Designing a minibinder against a Cytophagales ABC transporter ATPase

The binder covered a surface of strand, loop and helix where hydrophobic side chains lay among arginines and lysines. This surface belonged to an ABC transporter ATPase from Cytophagales, possibly to just one domain of it.

Target sequence: MYIPYPQLPAASRVWIYAAPRPFNQAELQHIEATAPAFLDDWATHGSPMQASYHILQGQFLVLAVNEAVQAASGCSIDSSMGYIRSLEQQFSLSLTDRSQVYVLQEGRVQAIPVAALKQRIADGALTPESLLLNTLAATKGALEQHWQQAAGQSWLKRYFKKALA

The starting design was a 79-residue minibinder that met the target with two helices: NEEFDDELEIYEEQFIMALRMQEKYSKRMRRYRRLMRNRGNLSDFQYQMLEALYRRAERKYEFYRRMAQLLAQILQRAQ

Modelled complex:
């Protein structure tokens, strides 16, 4: 059952899918045209879930479920991946590549490969003050409260401590 | 404190492993989808096998995504 994103409680579970670039206008219109119908039919064992979508920075597609009403299952998660796959095919881009972290720099999203983190710290391109985007948020509340976080206050903080040692 | 620091190192290693596994299964999903697009060159059995492999890779991807979320929270809250 699709409901407007603001109506979901803060404890709602989220999945965040990062595009490699901002969605263009046609892609945004396609999501707006197709996501409510998918979410209306999105169910766990025939029981409808209260669900929504949201788009952050024009580039991150969020699916959200109020698990207090009906929790997602492995089968319902598989069906949401079917929807994500359809978008990947339609847009000719990946939404499931997790080899990147994302920082906000001068209002723009910059992707950093996970494999390059140590090098970017050594070069000074990634610093403890860099604004890390929390694509690992598990709930709507965490996403809204901690979407931007100083990298030195994140899971990256041990990388900076090791670089100083 | 040494036992605590050793535990955090294990969590960090598991976190990086979870990120690598997500990437591995993301690549597998893309590969299987590419092969499935050649539907006319596949028997019904071959297509069903690829679909099963794809869905298994999706479940593995989601498992490691959730593991990475949990471990990131643990590492972030650690002093």
């Amino acid at each position: 059952m699709y409901i407007p994103y603001p109506q979901l409680p803060a404890a709602s579970r989220v999945w965040i899918y990062a595009a490699p670039r901002p969605f263009n206008q046609a892609e945004l219109q396609h999501i707006e045209a197709t996501a409510p119908a998918f979410l209306d039919d999105w169910a766990t064992h025939g029981s409808p879930m209260q669900a929504s979508y949201h788009i952050l920075q024009g580039q991150f597609l969020v699916l959200a479920v109020n698990e207090a009403v009906q929790a997602a299952s492995g089968c319902s998660i598989d069906s949401s991946m079917g929807y994500i796959r359809s978008l990947e095919q339609q847009f000719s881009l990946s939404l499931t590549d997790r080899s990147q972290v994302y920082v906000l720099q001068e209002g723009r999203v910059q992707a950093i490969p996970v494999a390059a983190l140590k090098q970017r710290i050594a070069d000074g391109a990634l610093t403890p003050e860099s604004l890390l985007l929390n694509t690992l948020a598990a709930t709507k509340g965490a996403l809204e409260q901690h979407w931007q976080q100083a990298a030195g206050q994140s899971w990256l903080k041990r990388y900076f401590k090791k670089a100083l040692a | 404190n040494e036992e605590f620091d050793d535990e955090l190192e294990i969590y960090e290693e598991q976190f990086i492993m979870a990120l690598r596994m997500q990437e591995k299964y993301s690549k597998r999903m893309r590969r299987y989808r590419r092969l499935m697009r050649n539907r006319g060159n596949l028997s019904d059995f071959q297509y069903q096998m690829l679909e099963a492999l794809y869905r298994r890779a999706e479940r593995k991807y989601e498992f490691y995504r959730r593991m990475a979320q949990l471990l990131a929270q643990i590492l972030q809250r650690a002093q």

Every complex described here was modelled, and every binding outcome was a prediction rather than a measurement.

Trial 1 combined Glu12Ser, Tyr54Phe and Gln69Glu. Honestly, the prediction looked like a big step backward, with no reliable placement on the target. The binder's Glu12 had formed salt bridges with target Arg158 and Lys162, Tyr54 had rested against target Arg85, and Gln69 had lain against target Leu136 and Ala138 while hydrogen-bonding to the Ala137 backbone. Removing one charge and putting another beside hydrophobic residues could both have hurt.

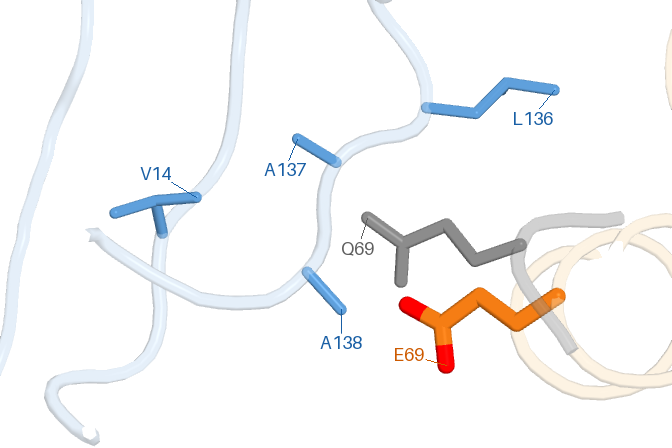
Gln69Glu near target Val14, Leu136, Ala137 and Ala138, with the old side chain gray, the new one orange and target residues blue. Each close-up shows one of several predicted models, with close polar atoms joined by dashes; some don't hold up in repeat predictions, and the text doesn't count them.

Following Ile16Met and Ser26Leu in trial 2, predicted binding was essentially unaltered. Methionine reached target Val114 and Tyr159, where isoleucine had only grazed Tyr159. Leucine lay against target Thr96 but gave up serine's hydrogen bonds to it. Gains and losses may have cancelled, and neither swap was kept.

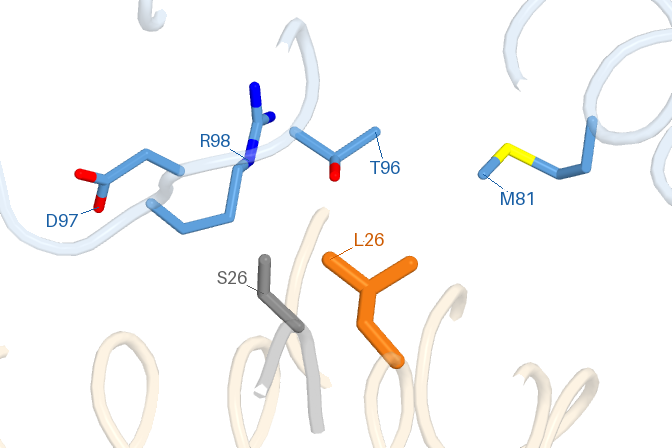
Ser26Leu near target Met81, Thr96, Asp97 and Arg98.

In trial 3, Glu12Asp with Glu62Arg seemed to strongly disfavor complex formation relative to the starting design, and the model found no convincing arrangement. The binder's Glu62 had paired with target Arg13 and hydrogen-bonded to Trp15, so arginine there would face a like charge. The shorter Asp12 might also have struggled to reach its basic partners.

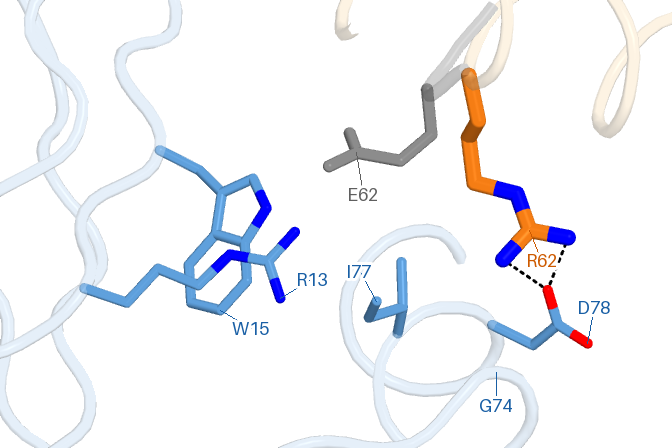
Glu62Arg near target Arg13, Trp15, Ile77 and Asp78.

Here's my read on trial 4, Phe15Lys with Arg30Met and Arg33Leu: probably a large loss in predicted affinity. No trustworthy complex emerged. The binder's Phe15 had nestled against target Leu136 and Trp155, a poor setting for lysine's charge. The other swaps removed the arginines that had hydrogen-bonded to target Ser94 and paired with target Glu88, so the blame could not be narrowed down.

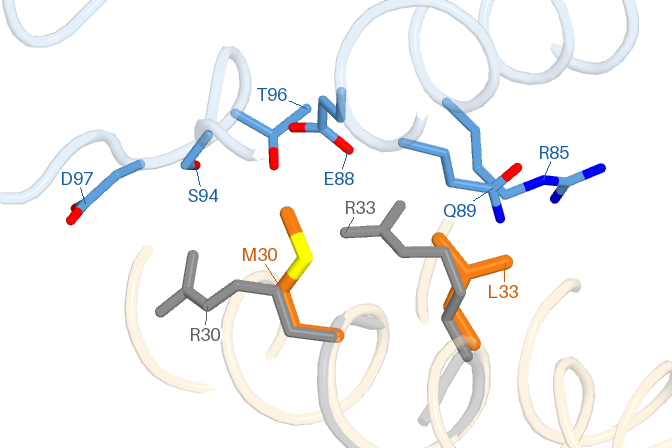
Arg30Met and Arg33Leu laid onto the earlier design's pose, near target Arg85, Glu88, Gln89 and Ser94.

Trial 5 made the single swap Arg30Lys, and in the model it looked like an improvement. Lysine kept both the positive charge and the hydrogen bond to target Ser94, so the local contacts did not explain the gain. Farther away, the binder's Glu9 picked up salt bridges with target Arg158 and Lys162. This became the best design so far.

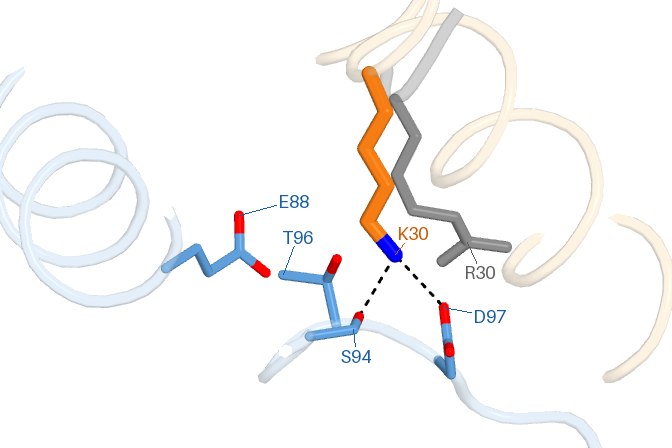
Arg30Lys near target Glu88, Ser94, Thr96 and Asp97.

Following Met29Asn in trial 6, predicted binding was enhanced, and the swap was carried forward. By then the binder's methionine only brushed target Met81, and asparagine made similarly faint contact with target Arg85. The new Glu9 salt bridges disappeared, leaving no evident reason for the improvement.

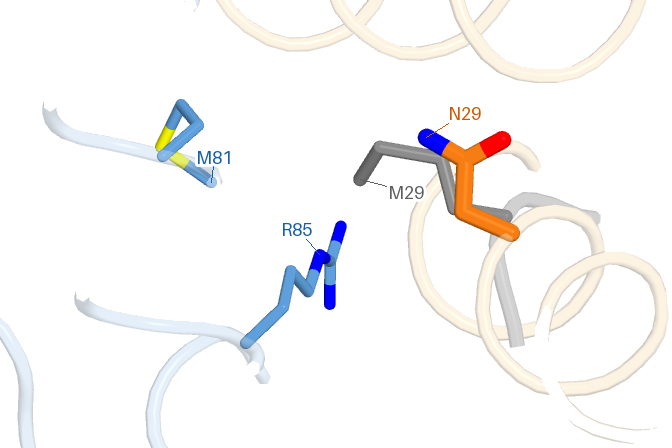
Met29Asn near target Met81 and Arg85.

Relative to the best design so far, Tyr54Asp with Arg66Gln in trial 7 seemed to disfavor the modelled complex. Binder position 54 stayed at the fringe of target Arg85, while Gln66 removed a positive charge near target Arg13. That relief might have been expected to help, but the binder's Tyr61 lost its contacts with target Met81 and the Thr96 backbone, perhaps outweighing it.

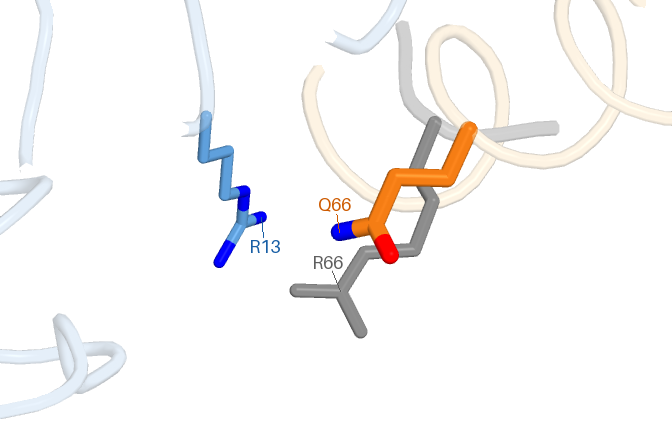
Arg66Gln near target Arg13.

Here's my read on trial 8, Glu23Asn with Asn29His: probably a gain in predicted affinity. The binder's Glu23 had sat uncomfortably near target Asp97, whereas neutral asparagine lay against target Arg98 and hydrogen-bonded to its backbone. Histidine reached further than Asn29, settling against target Met81 and Arg85 and hydrogen-bonding to the latter. Either swap could have helped, and both were kept.

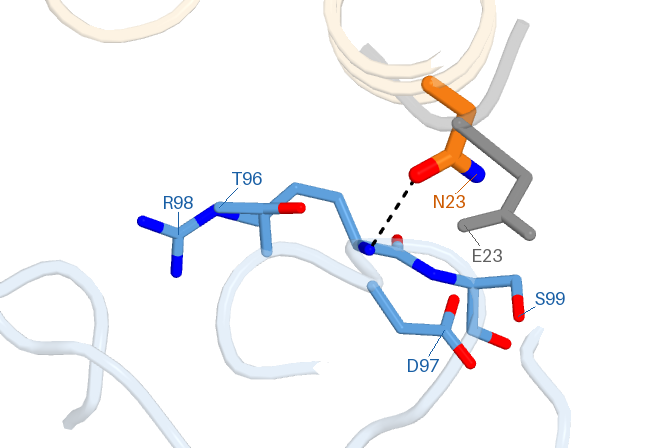
Glu23Asn near target Thr96, Asp97, Arg98 and Ser99.

Trial 9 brought together Ile16Leu, Leu19Lys and Glu58Thr. Honestly, this mutant looked like a major setback in the model, which could not place it with confidence. The binder's Ile16 and Leu19 had only skimmed the target, but Lys19 would put a positive charge near target Arg98 and Val114. Threonine, short and less suited to helices, might also have lost Glu58's contacts with target Ile77, Asp78 and Met81.

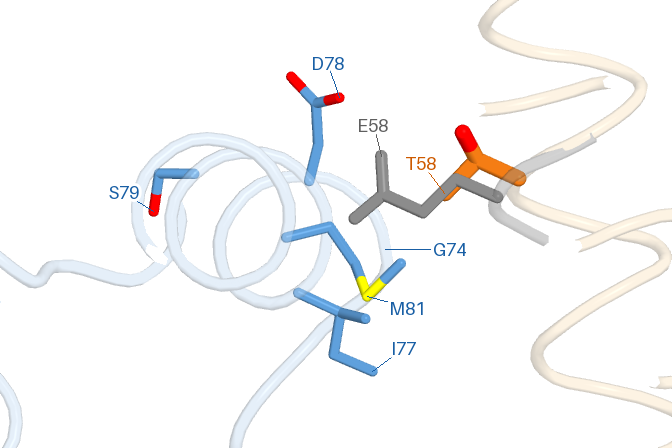
Glu58Thr laid onto the earlier design's pose, near target Ile77, Asp78, Ser79 and Met81.

Following Glu62Asp in trial 10, predicted binding was about the same, and the swap was set aside. Aspartate preserved the salt bridge with target Arg13 but lost the hydrogen bond to Trp15 and the contact with Ile77. This suggested that charge mattered more than length here.

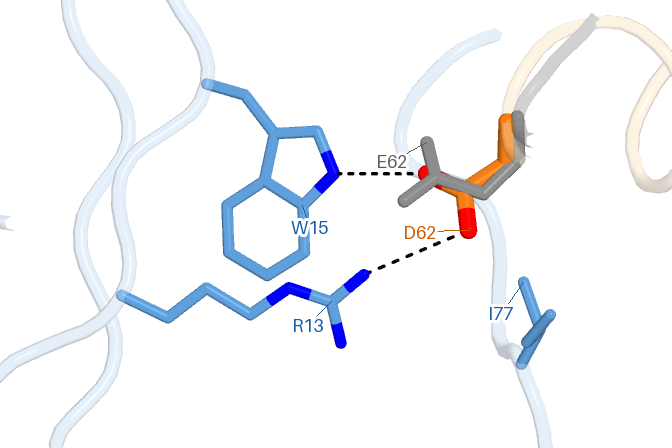
Glu62Asp near target Arg13, Trp15 and Ile77.

Relative to the best design so far, Glu12Tyr, Glu58Lys and Ala78Leu in trial 11 seemed to weigh heavily against the complex, which had no dependable predicted structure. Tyrosine could not replace Glu12's salt bridges. Lys58 reversed a charge near target Asp78, which on its face looked helpful, and Leu78 added bulk where the binder's backbone had bonded to target Lys157. Every variant lacking Glu12 had fared badly, though each carried other swaps.

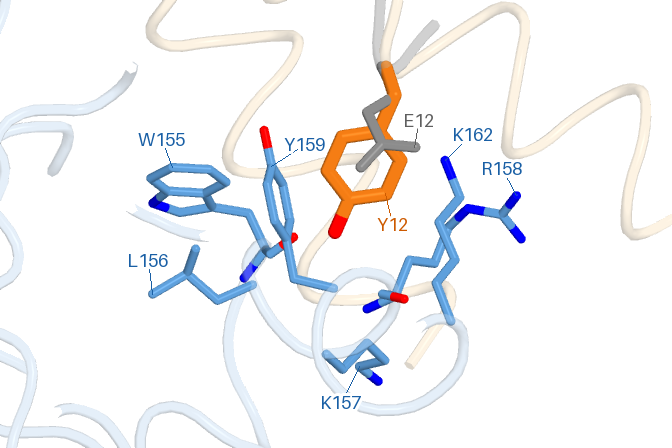
Glu12Tyr laid onto the earlier design's pose, near target Trp155, Arg158, Tyr159 and Lys162.

Here's my read on trial 12, Lys30Phe with Arg33Glu: probably no real difference in predicted affinity. Phenylalanine kept lysine's contact with target Arg85 without the like charge. Glutamate also lay against Arg85, as Arg33 had, and added a hydrogen bond to target Gln89. This edge of the interface appeared tolerant, and neither swap was kept.

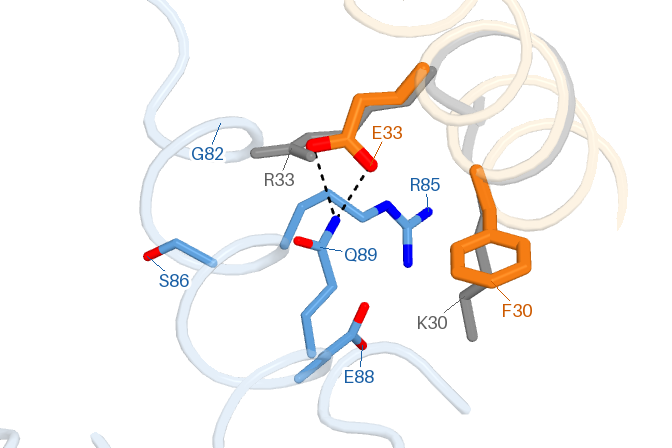
Arg33Glu and Lys30Phe near target Arg85, Ser86, Glu88 and Gln89.

Trial 13 combined Glu62Asp, Arg65Leu and Gln76Ala, and the prediction looked like a step forward. Asp62 held both the salt bridge to target Arg13 and the hydrogen bond to Trp15. Leu65 made only light contacts and gave up arginine's bond to the target Val14 backbone, but removed a positive charge beside Arg13. Ala76 lost a hydrogen bond to target Gln149 while retaining contact with Ser154 and the backbone bond to Lys157. Since Glu62Asp alone had been neutral, the gain probably involved the other swaps, perhaps through reduced repulsion. All three were carried forward.

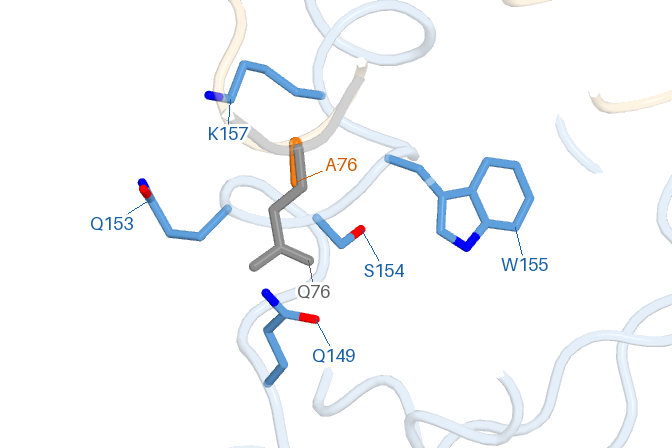
Gln76Ala near target Gln149, Ser154, Trp155 and Lys157.

Following Gln79Asn in trial 14, predicted binding was effectively unchanged. Both amides, at the binder's tip, merely brushed target Lys161, so shortening the side chain presumably had little to disturb. Gln79 stayed.

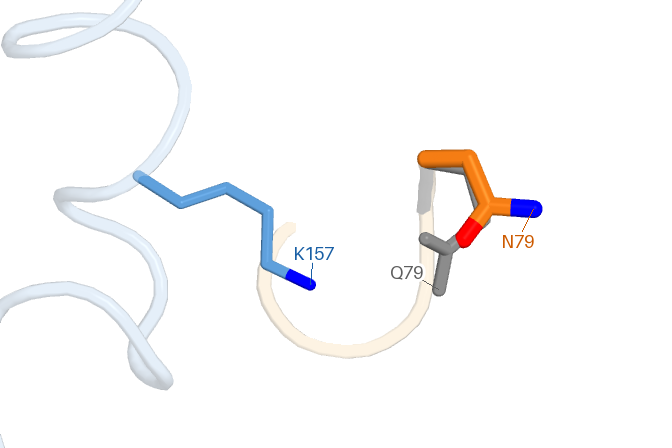
Gln79Asn near target Lys157.

Relative to the best design so far, Gln69Asp in trial 15 seemed to strongly disfavor the modelled complex. Aspartate scarcely reached target Leu136 and Ala138, and glutamine's hydrogen bond to the Ala137 backbone was gone. A carboxylate cannot donate a hydrogen bond as an amide can, and is costly to shield from water. The same reasoning could apply to Glu69 in trial 1.

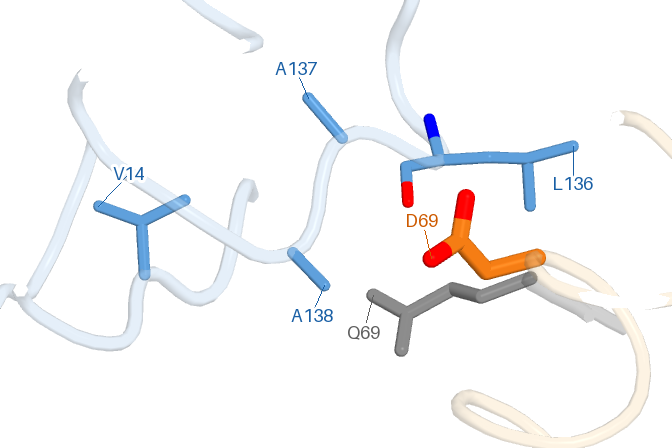
Gln69Asp near target Val14, Leu136, Ala137 and Ala138.

The best design overall came from trial 13 and was predicted to bind far better than the start, with a confidently modelled interface. Its net swaps were Glu23Asn, Met29His, Arg30Lys, Glu62Asp, Arg65Leu and Gln76Ala.

Final sequence: NEEFDDELEIYEEQFIMALRMQNKYSKRHKRYRRLMRNRGNLSDFQYQMLEALYRRAERKYDFYLRMAQLLAQILARAQ

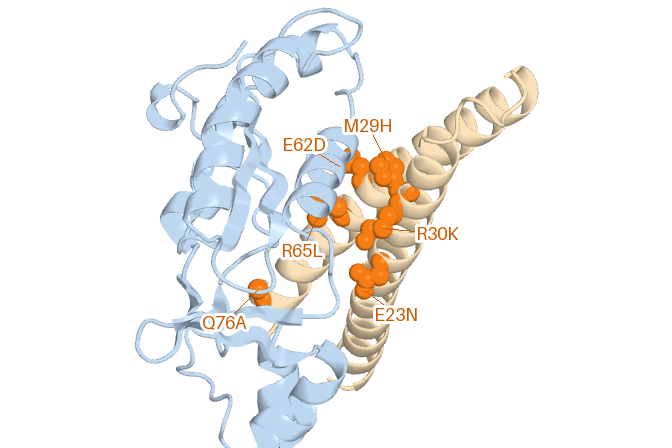
The whole final complex, with the target pale blue, the binder pale orange and side chains that differ from the start as orange spheres.

The predictions favored a neutral amide at binder position 69, against target Leu136, Ala137 and Ala138, and an acid of either length at 62, facing target Arg13. Less directly, they supported keeping Glu12 opposite target Arg158 and Lys162, and hydrophobic Phe15 against target Leu136 and Trp155. They also favored Asn23 with His29, hydrogen-bonding to target Arg98 and Arg85 respectively, and uncharged Leu65 alongside small Ala76. Binder positions 30, 33 and 79 appeared more forgiving. The clearest thing to avoid was an acid at 69. Positive charge at 15, 19 or 62 and replacement of Glu12 also looked risky, although those swaps were only tried in combinations.